# How a Nanobody Meets a DUF393 Domain: Reading an Interface One Mutation at a Time

The surface covered here belongs to a DUF393 domain-containing protein from an Actinomycetota bacterium. It is a mixed patch: nonpolar side chains from strands and a helix lie among several arginines, and a polar loop runs along one edge. The binder is a nanobody, which reaches the patch with its three CDR loops and part of its framework. Each candidate below carried one or two mutations on the incumbent, the best design so far. The structures are models, and every verdict on binding comes from computed scores, not from experiments.

Target sequence: MTPSLQPLVVIYDGDCRFCRAFAQIARRVARPPGIRLLPFDDPRAARILEVVPEEVRHMSVHAADSRGLASATEAFRLILTRLRGGRLLLATGVHRVYPVVARNRSLIGRFVPDLPRPPVA

Starting nanobody, numbered sequentially along the chain: EVQLVESGGGLVQAGGSLRLSCAASGSISTIYLMGWYRQAPGKQRVVVASISLGGNAHYSNSVKGRFTISRDNAKNTVYLQMNSLKPEDTAVYYCWLFDENADSYWGQGTQVTVSS

The two are predicted to dock like this:
């Protein structure tokens, strides 16, 4: 199996404490060629988000690679494929809890440090 | 630096067909998506269709069933086959691409005019 040699472009809610914490962790544990993280309000994100239906555009994480753009649970699954240890996590099925986590991310965010956004590479 | 060159626009009667082409050239990073946007007079530019490197296509609701997007990856070229054209399809059509660096590039646009 050829490893993914293309970076994953990840678009996330930069105004969400939980989401920023996840983005910081993902940046640090990403396998090469890595993950490019863009908050929703980054100018480069605006155009690609137009491909996403308006009603869900800013309600979930998105990820893009050569196979196209994925959202929500599928985006989270793709992100895990790019992290060290992510294949093990995928085997547990943990990505299937994404909708519950996403619905409760402001509550969950109260229990995580208020980290800055990762640098946009 | 990337350049996009559109062709194939023009004037057509309602019910007719046009085929748009767009070729990308220059220092091209891996293209994740190519596609078409359009801008009608006095309106915002909106997505029409996109296609991934792997061939997965997406269409706006207003063009589903009438338009078909395809790409030739060897030539970095995207095509839009527009059938059953309606006067509301009149717009400037812009070729667009999105690459692995999250950069977008636009063509200069080609006019499509559909007369009733």
């Amino acid at each position: 199996m050829t490893p993914s040699l293309q970076p994953l472009v990840v678009i996330y809610d930069g105004d969400c404490r939980f989401c920023r914490a996840f983005a910081q962790i993902a940046r640090r544990v990403a396998r090469p060629p890595g993950i490019r993280l863009l908050p929703f309000d980054d100018p480069r994100a605006a155009r690609i988000l137009e491909v996403v239906p308006e009603e869900v555009r800013h309600m979930s994480v998105h990820a893009a690679d050569s196979r196209g753009l994925a959202s929500a649970t599928e985006a989270f699954r793709l992100i895990l494929t790019r992290l060290r240890g992510g294949r093990l996590l995928l085997a547990t099925g943990v990505h299937r809890v994404y909708p519950v986590v996403a619905r409760n991310r402001s509550l969950i965010g109260r229990f995580v440090p208020d980290l800055p956004r990762p640098p946009v590479a | 630096e990337v350049q996009l060159v559109e062709s194939g626009g023009g004037l057509v009667q309602a019910g007719g067909s046009l085929r748009l082409s767009c070729a990308a050239s220059g220092s091209i990073s891996t293209i994740y998506l190519m596609g078409w946007y359009r801008q009608a007079p006095g309106k915002q530019r909106v997505v029409v269709a996109s296609i991934s490197l792997g061939g997965n296509a997406h269409y706006s609701n207003s063009v589903k069933g009438r338009f078909t997007i395809s790409r030739d990856n060897a030539k970095n070229t995207v095509y839009l086959q527009m059938n059953s054209l309606k006067p509301e399809d009149t717009a400037v059509y812009y070729c667009w691409l999105f690459d692995e660096n999250a950069d977008s590039y636009w063509g200069q646009g080609t006019q499509v005019t559909v007369s009733s």

On the target, V9, L38, I48 and V51 supply nonpolar surface, R36, R44, R47 and R67 supply positive charge, and S66 sits in the edge loop. In the starting model, the binder's CDR1 residue Y32 lay against Q6, A64, D65 and S66. CDR2 followed the S66–R67 loop, while W96 and F98 of CDR3 rested on I48.

## CDR2 along the S66–R67 loop

The first candidate combined L53F and G54E, neighbors in the binder's CDR2. Both old residues held the target's S66 through backbone-to-backbone hydrogen bonds, and L53 also packed against it. With the pair in place, the modelled interaction got stronger, and this candidate became the incumbent. The backbone bonds survived, F53 still packed on S66, and E54 added a side-chain hydrogen bond to S66 and contact with R67. Larger side chains probably covered more of the loop, but the pair alone cannot show how much each mutation contributed.

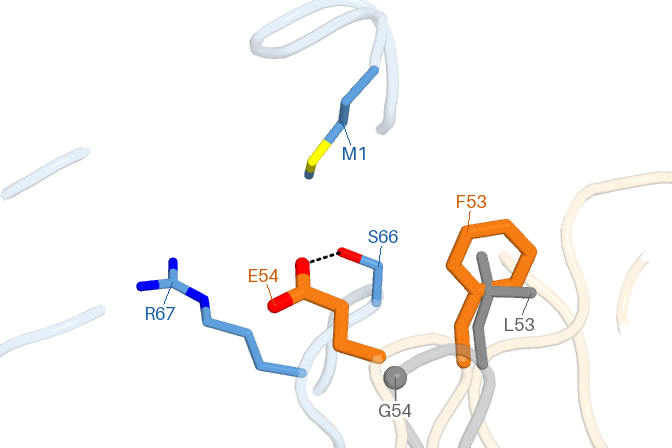
L53F and G54E in the binder's CDR2, near target residues M1, S66 and R67, with old side chains gray, new ones orange and the target blue. The close-ups each come from a single predicted structure, whose polar contacts are dashed; the text follows the consensus of the predictions, so the two can differ.

Next came N56R, also in CDR2. The side chain of N56 had hydrogen-bonded to the backbone of the target's R67. This candidate came out behind in the prediction, so the incumbent stayed. R56 lost that bond and made only marginal contact with R67 and L69, although F98 gained contact with V9. A likely reason is that a second positive charge beside R67 was unwelcome.

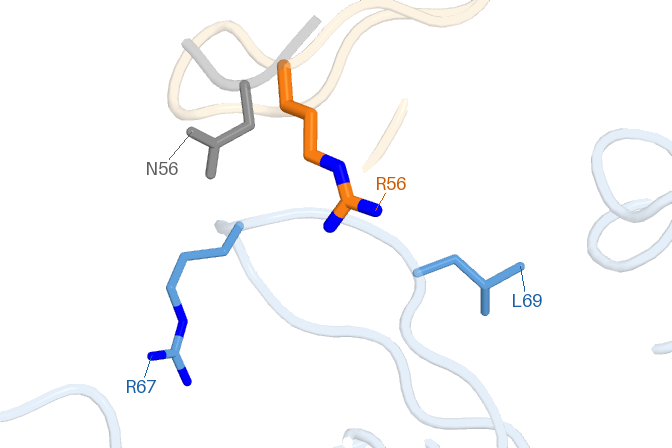
N56R in CDR2, near target residues R67 and L69.

## From CDR3 to CDR2 and back

D103G changed a CDR3 residue whose only target contact was a slight one with R44. Predicted binding was far weaker, and the incumbent was kept. The model could not place G103 dependably. Glycine removed a negative charge close to a positive residue, which may explain part of the loss.

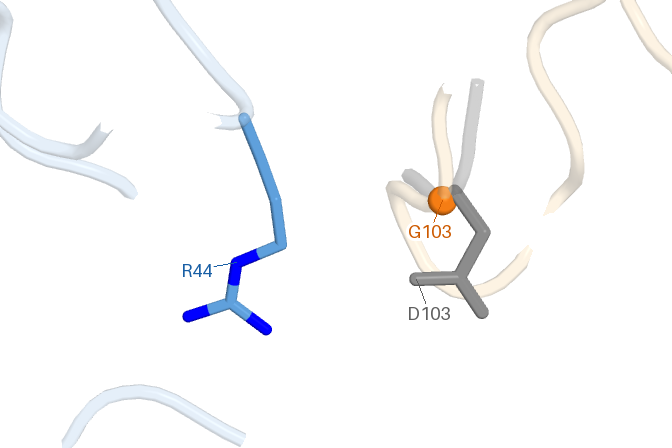
D103G in CDR3, near target residue R44.

E54K returned to the CDR2 turn, where E54 bonded to S66 through both backbone and side chain and packed on S66 and R67. The mutation was computed to be strongly unfavorable, and the incumbent did not change. K54 kept the backbone bonds and the packing but lost the side-chain bond to S66. New contacts elsewhere, including a backbone hydrogen bond from E100 to R36, did not make up for it. Lysine probably suffered from like charge near R67.

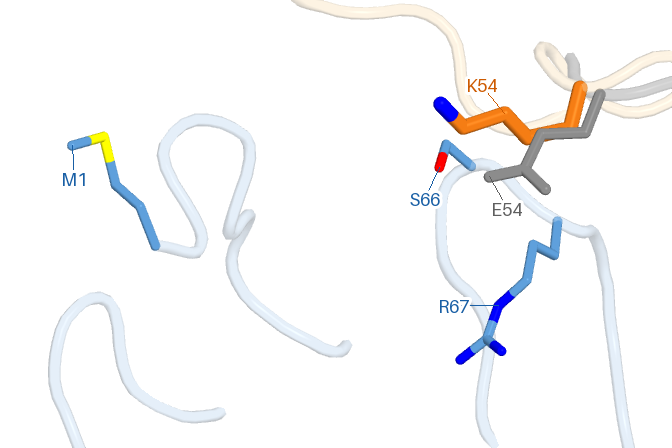
E54K in CDR2, near target residues M1, S66 and R67.

A102E put a long, charged side chain where the small A102 of CDR3 had packed on the target's V9. The candidate fell far behind in the prediction and was set aside. E102 had no reliable position in the model. Its size and charge were probably a poor match for the space beside nonpolar V9.

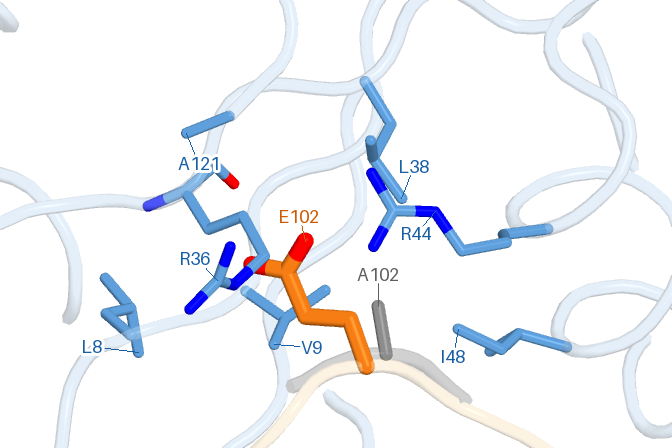
A102E in CDR3, laid onto the earlier design's pose, near target residues that include V9, L38, R44 and I48.

## CDR1 against the patch

Y32A and S104K were tried together. Y32 packed on Q6, A64, D65 and S66, and its side chain hydrogen-bonded to the backbone of P7; S104, in CDR3, touched R47. Together they made the modelled interaction much weaker, so the incumbent held. Neither new residue was placed with confidence. Loss of the tyrosine ring and a new positive charge near R47 could both have hurt, and this candidate cannot separate them.

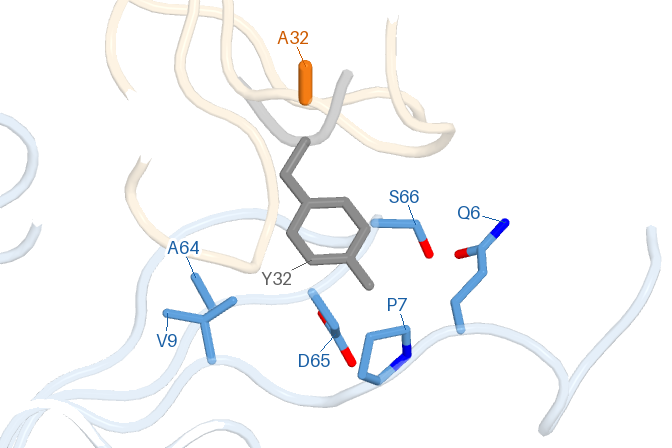
Y32A in CDR1, laid onto the earlier design's pose, near target residues Q6, P7, V9, A64, D65 and S66.

L33Y altered the next CDR1 residue, which had packed on the target's V51. Predicted binding was weaker, and the incumbent remained. Y33 did find partners: it packed on I48, G68 and L69 and hydrogen-bonded to the backbone of L69. Meanwhile S52 lost its packing on R67, and W96 its packing on V51. The bulkier tyrosine may have paid for its own contacts by disturbing its neighbors.

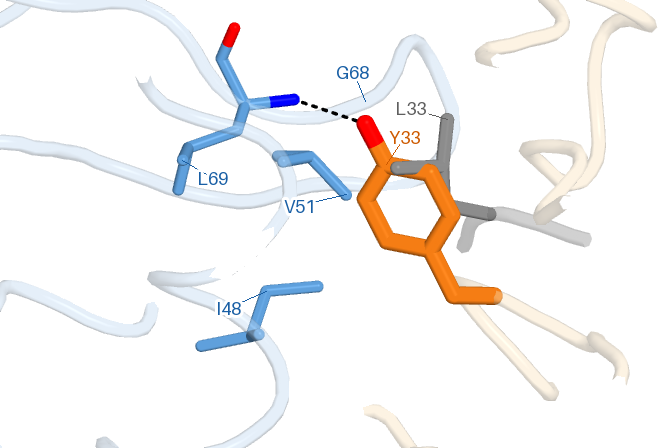
L33Y in CDR1, near target residues I48, V51, G68 and L69.

Y32R tested the tyrosine position alone, with the same contacts at stake: packing on Q6, A64, D65 and S66, and the bond to the backbone of P7. It was computed to be highly unfavorable, leaving the incumbent in place. R32 had no trustworthy position. A charged, flexible chain probably could not replace the broad aromatic ring, even with D65 nearby.

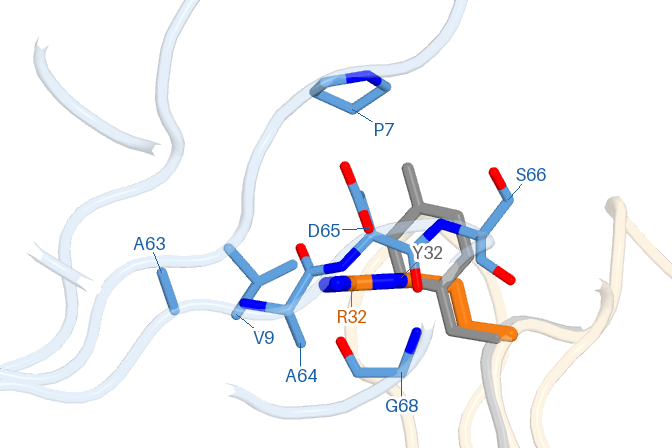
Y32R in CDR1, laid onto the earlier design's pose, near target residues that include P7, A64, D65 and S66.

## CDR2 from its edge to its center

H58N changed a residue at the edge of CDR2 that had no steady contact with the target. This candidate came out ahead in the prediction and became the new incumbent. N58 made no steady contact either; the one listed gain was a backbone hydrogen bond from E100 to R36. The contacts therefore do not really explain the improvement.

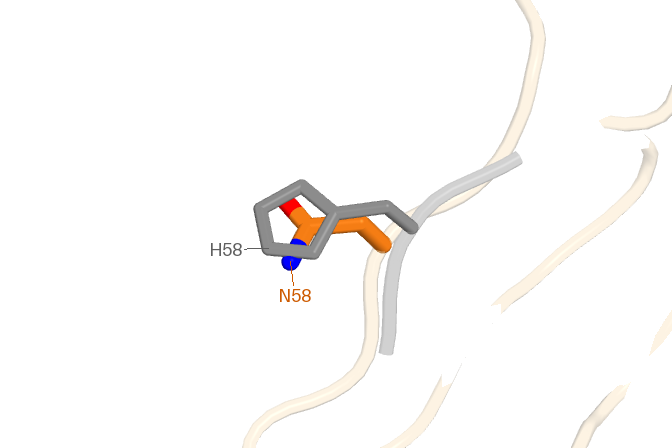
H58N in CDR2, with no target residue close enough to be drawn.

F53L put leucine back at a position changed earlier, this time with E54 and N58 present. F53 packed on S66 and shared backbone hydrogen bonds with it. The modelled interaction got weaker, and F53 was retained. L53 showed the same kinds of contact, so the contact list is silent on the cause. Leucine's smaller nonpolar surface is a plausible one.

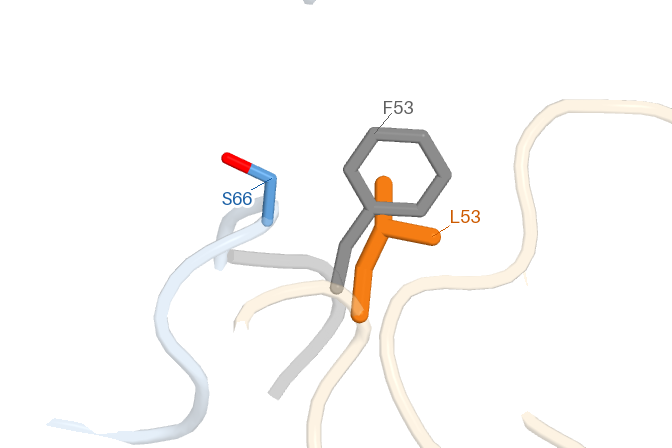
F53L in CDR2, near target residue S66.

F53H kept an aromatic ring at that position but made it more polar. The same packing and backbone bonds to S66 were at stake. This mutation, too, was predicted to be unfavorable, and the incumbent stood. H53 again preserved both kinds of contact. The greater polarity of histidine may account for the drop, though the contacts do not show it.

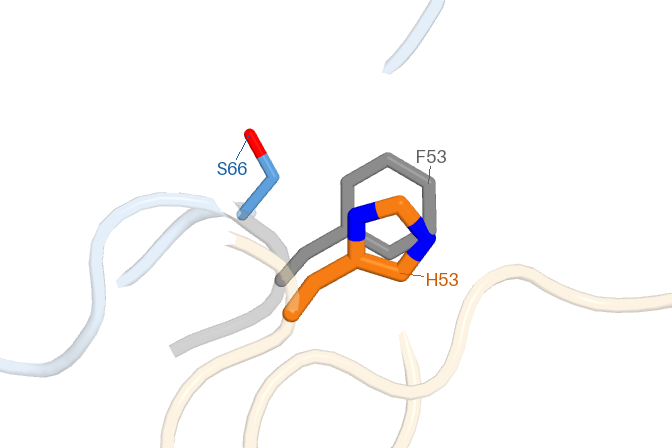
F53H in CDR2, near target residue S66.

S52E replaced a small CDR2 residue that packed on the target's R67 and whose side chain hydrogen-bonded to the R67 backbone. Predicted binding was much weaker, and the incumbent was unchanged. E52 could not be placed reliably. An opposite charge near R67 was evidently not enough; the larger side chain probably did not fit where serine had.

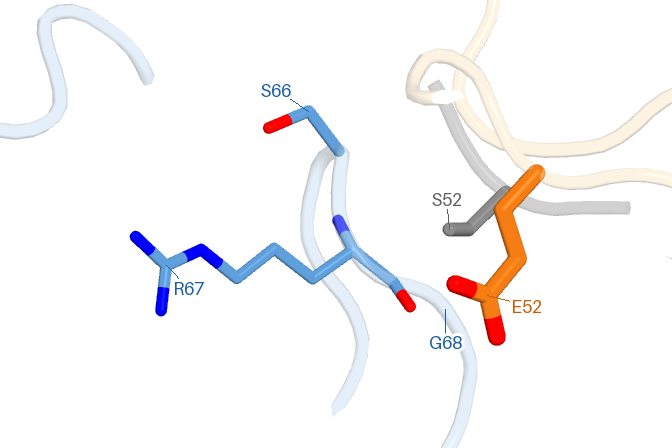
S52E in CDR2, near target residues S66, R67 and G68.

## CDR3 and its neighbors

A102P revisited the alanine of CDR3, which now packed on both V9 and R44. The candidate ended far behind in the prediction, so A102 stayed. P102 touched V9 and L38, and F98 gained contact with V9, but the backbone hydrogen bond from N101 to R44 disappeared. Proline's rigidity may have disturbed the loop.

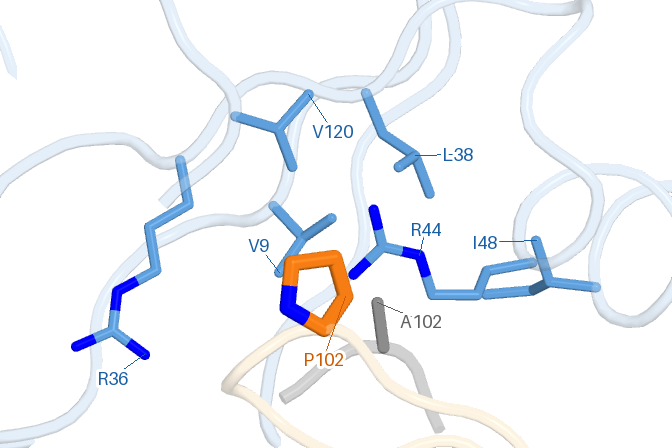
A102P in CDR3, near target residues that include V9, L38, R44 and I48.

Y32R then returned in the company of E54M. Y32 packed on Q6, V9, A64, D65 and S66 and bonded to the P7 backbone, while E54 held S66 and touched R67. The pair was computed to be very unfavorable, and the incumbent was kept. Neither new residue had a dependable position. Y32R had already failed alone by a wide margin, so the effect of M54 remains unknown.

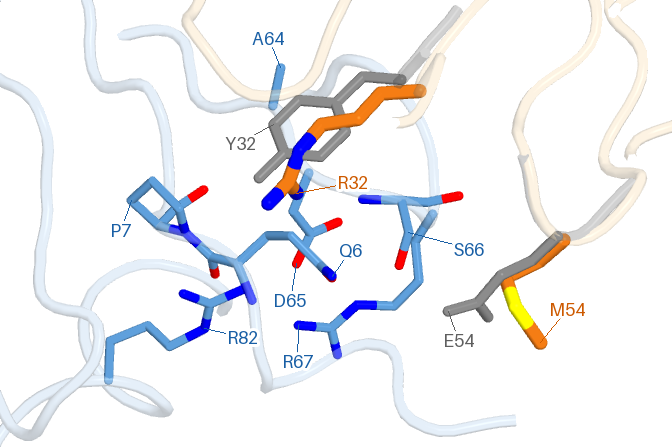
Y32R and E54M, laid onto the earlier design's pose, near target residues that include Q6, D65, S66 and R67.

D103N removed the charge from D103 while nearly preserving its size. The old residue made only slight contact with R44. Predicted binding was weaker, and the aspartate was retained. N103 made the same slight contact, while the binder's R45 now sat close to the like-charged R47. Losing a negative charge near R44 is a reasonable explanation, and it also fits the earlier glycine result.

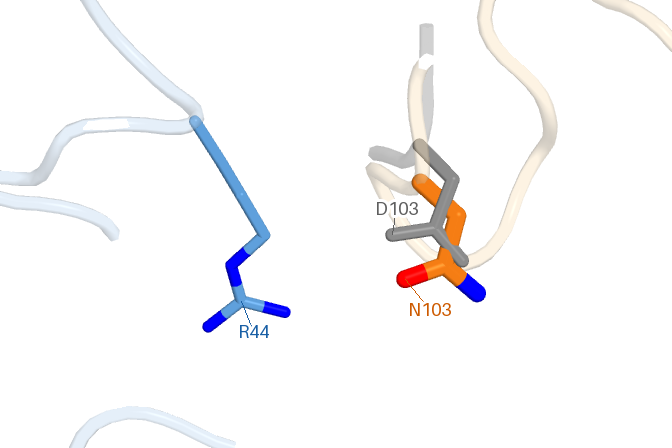
D103N in CDR3, near target residue R44.

S104E changed a CDR3 residue that grazed R47 and I48. The modelled interaction got stronger, and E104 entered the incumbent. It packed on R44 and R47 and formed a salt bridge with R47. Y37 also gained a side-chain hydrogen bond to the R47 backbone, although W96 lost V51 and F98 lost A64. Opposite charges probably drove the gain.

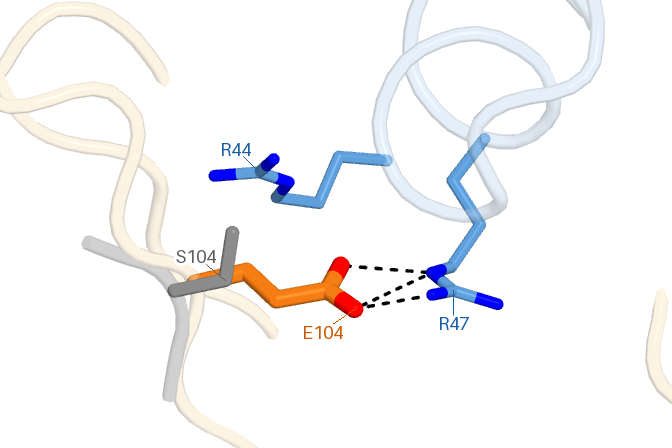
S104E in CDR3, with the old binder laid onto the new pose, near target residues R44 and R47.

E104L tested that position with a nonpolar side chain, putting the R47 salt bridge and the packing on R44 and R47 at stake. The candidate came out behind in the prediction, and E104 stayed. L104 packed on R44, R47 and I48, so contact alone was not lacking. The missing salt bridge is the likeliest reason.

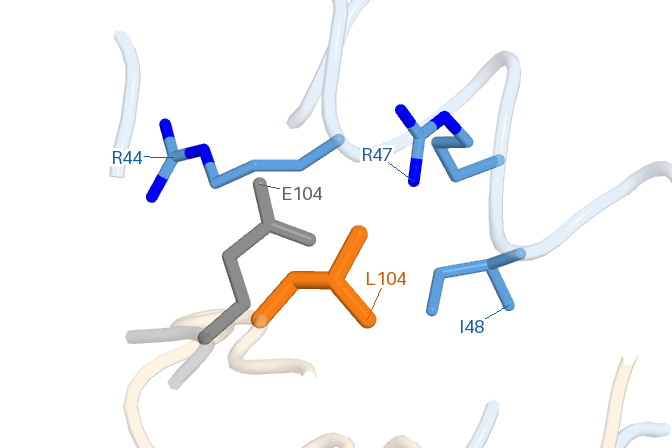
E104L in CDR3, near target residues R44, R47 and I48.

## The CDR2 turn and the CDR3 aromatics

E54S shortened the side chain that had bonded to S66 and packed on S66 and R67. Predicted binding was essentially unchanged, and the incumbent kept E54. S54 retained the backbone bonds to S66, and its side chain hydrogen-bonded to the backbone of R67. That replacement bond may have offset the loss of glutamate's contacts.

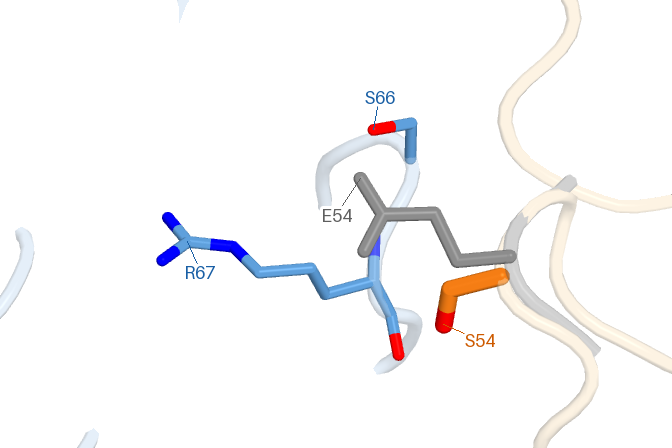
E54S in CDR2, near target residues S66 and R67.

W96I and F98I replaced two CDR3 aromatics at once. W96 packed on I48, and F98 on V9, R44 and I48. The modelled interaction became far weaker, and the incumbent stood. Neither isoleucine was placed with confidence. Smaller, non-aromatic side chains probably covered the nonpolar patch poorly, but the two losses cannot be told apart.

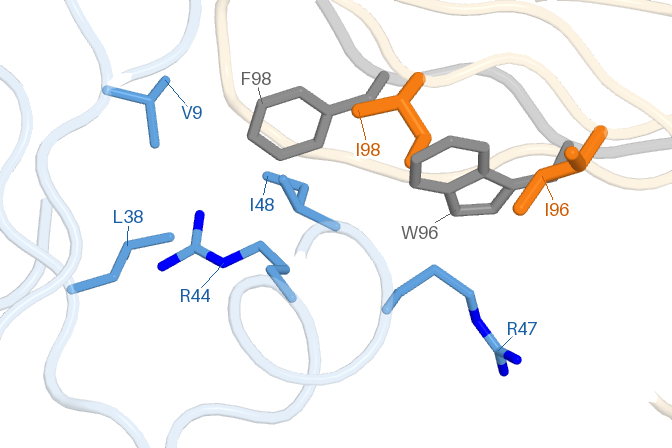
W96I and F98I in CDR3, near target residues V9, L38, R44, R47 and I48.

## What this target wants from a binder

The overall best design carried L53F, G54E, H58N and S104E, and its predicted binding was far stronger than that of the start.

Final nanobody: EVQLVESGGGLVQAGGSLRLSCAASGSISTIYLMGWYRQAPGKQRVVVASISFEGNANYSNSVKGRFTISRDNAKNTVYLQMNSLKPEDTAVYYCWLFDENADEYWGQGTQVTVSS

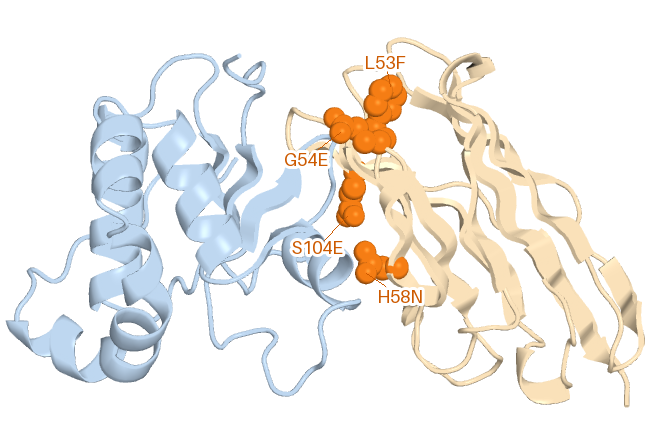
The whole final complex, with the target pale blue, the binder pale orange and the changed side chains as orange spheres.

The predictions favor an aromatic anchor at Y32, reaching the P7 backbone and the surface around D65; arginine there was strongly unfavorable. They also favor keeping W96 and F98 over I48 and V9, although those two were tested only together. Position 33 suited leucine better than tyrosine, and position 102 favored small alanine over glutamate or proline.

Along the S66–R67 loop, S52 and N56 did best as small polar residues bonded to the R67 backbone. Position 53 favored phenylalanine over leucine or histidine. Position 54 accepted glutamate or serine but not lysine, so avoiding positive charge near R67 seems to matter more than adding a negative one.

Near R44 and R47, the predictions favor negative charge: D103 outperformed asparagine and glycine, and E104 outperformed serine and leucine. Asparagine at 58 also helped, for reasons the contacts leave open. Whether any of these designs truly binds remains unknown.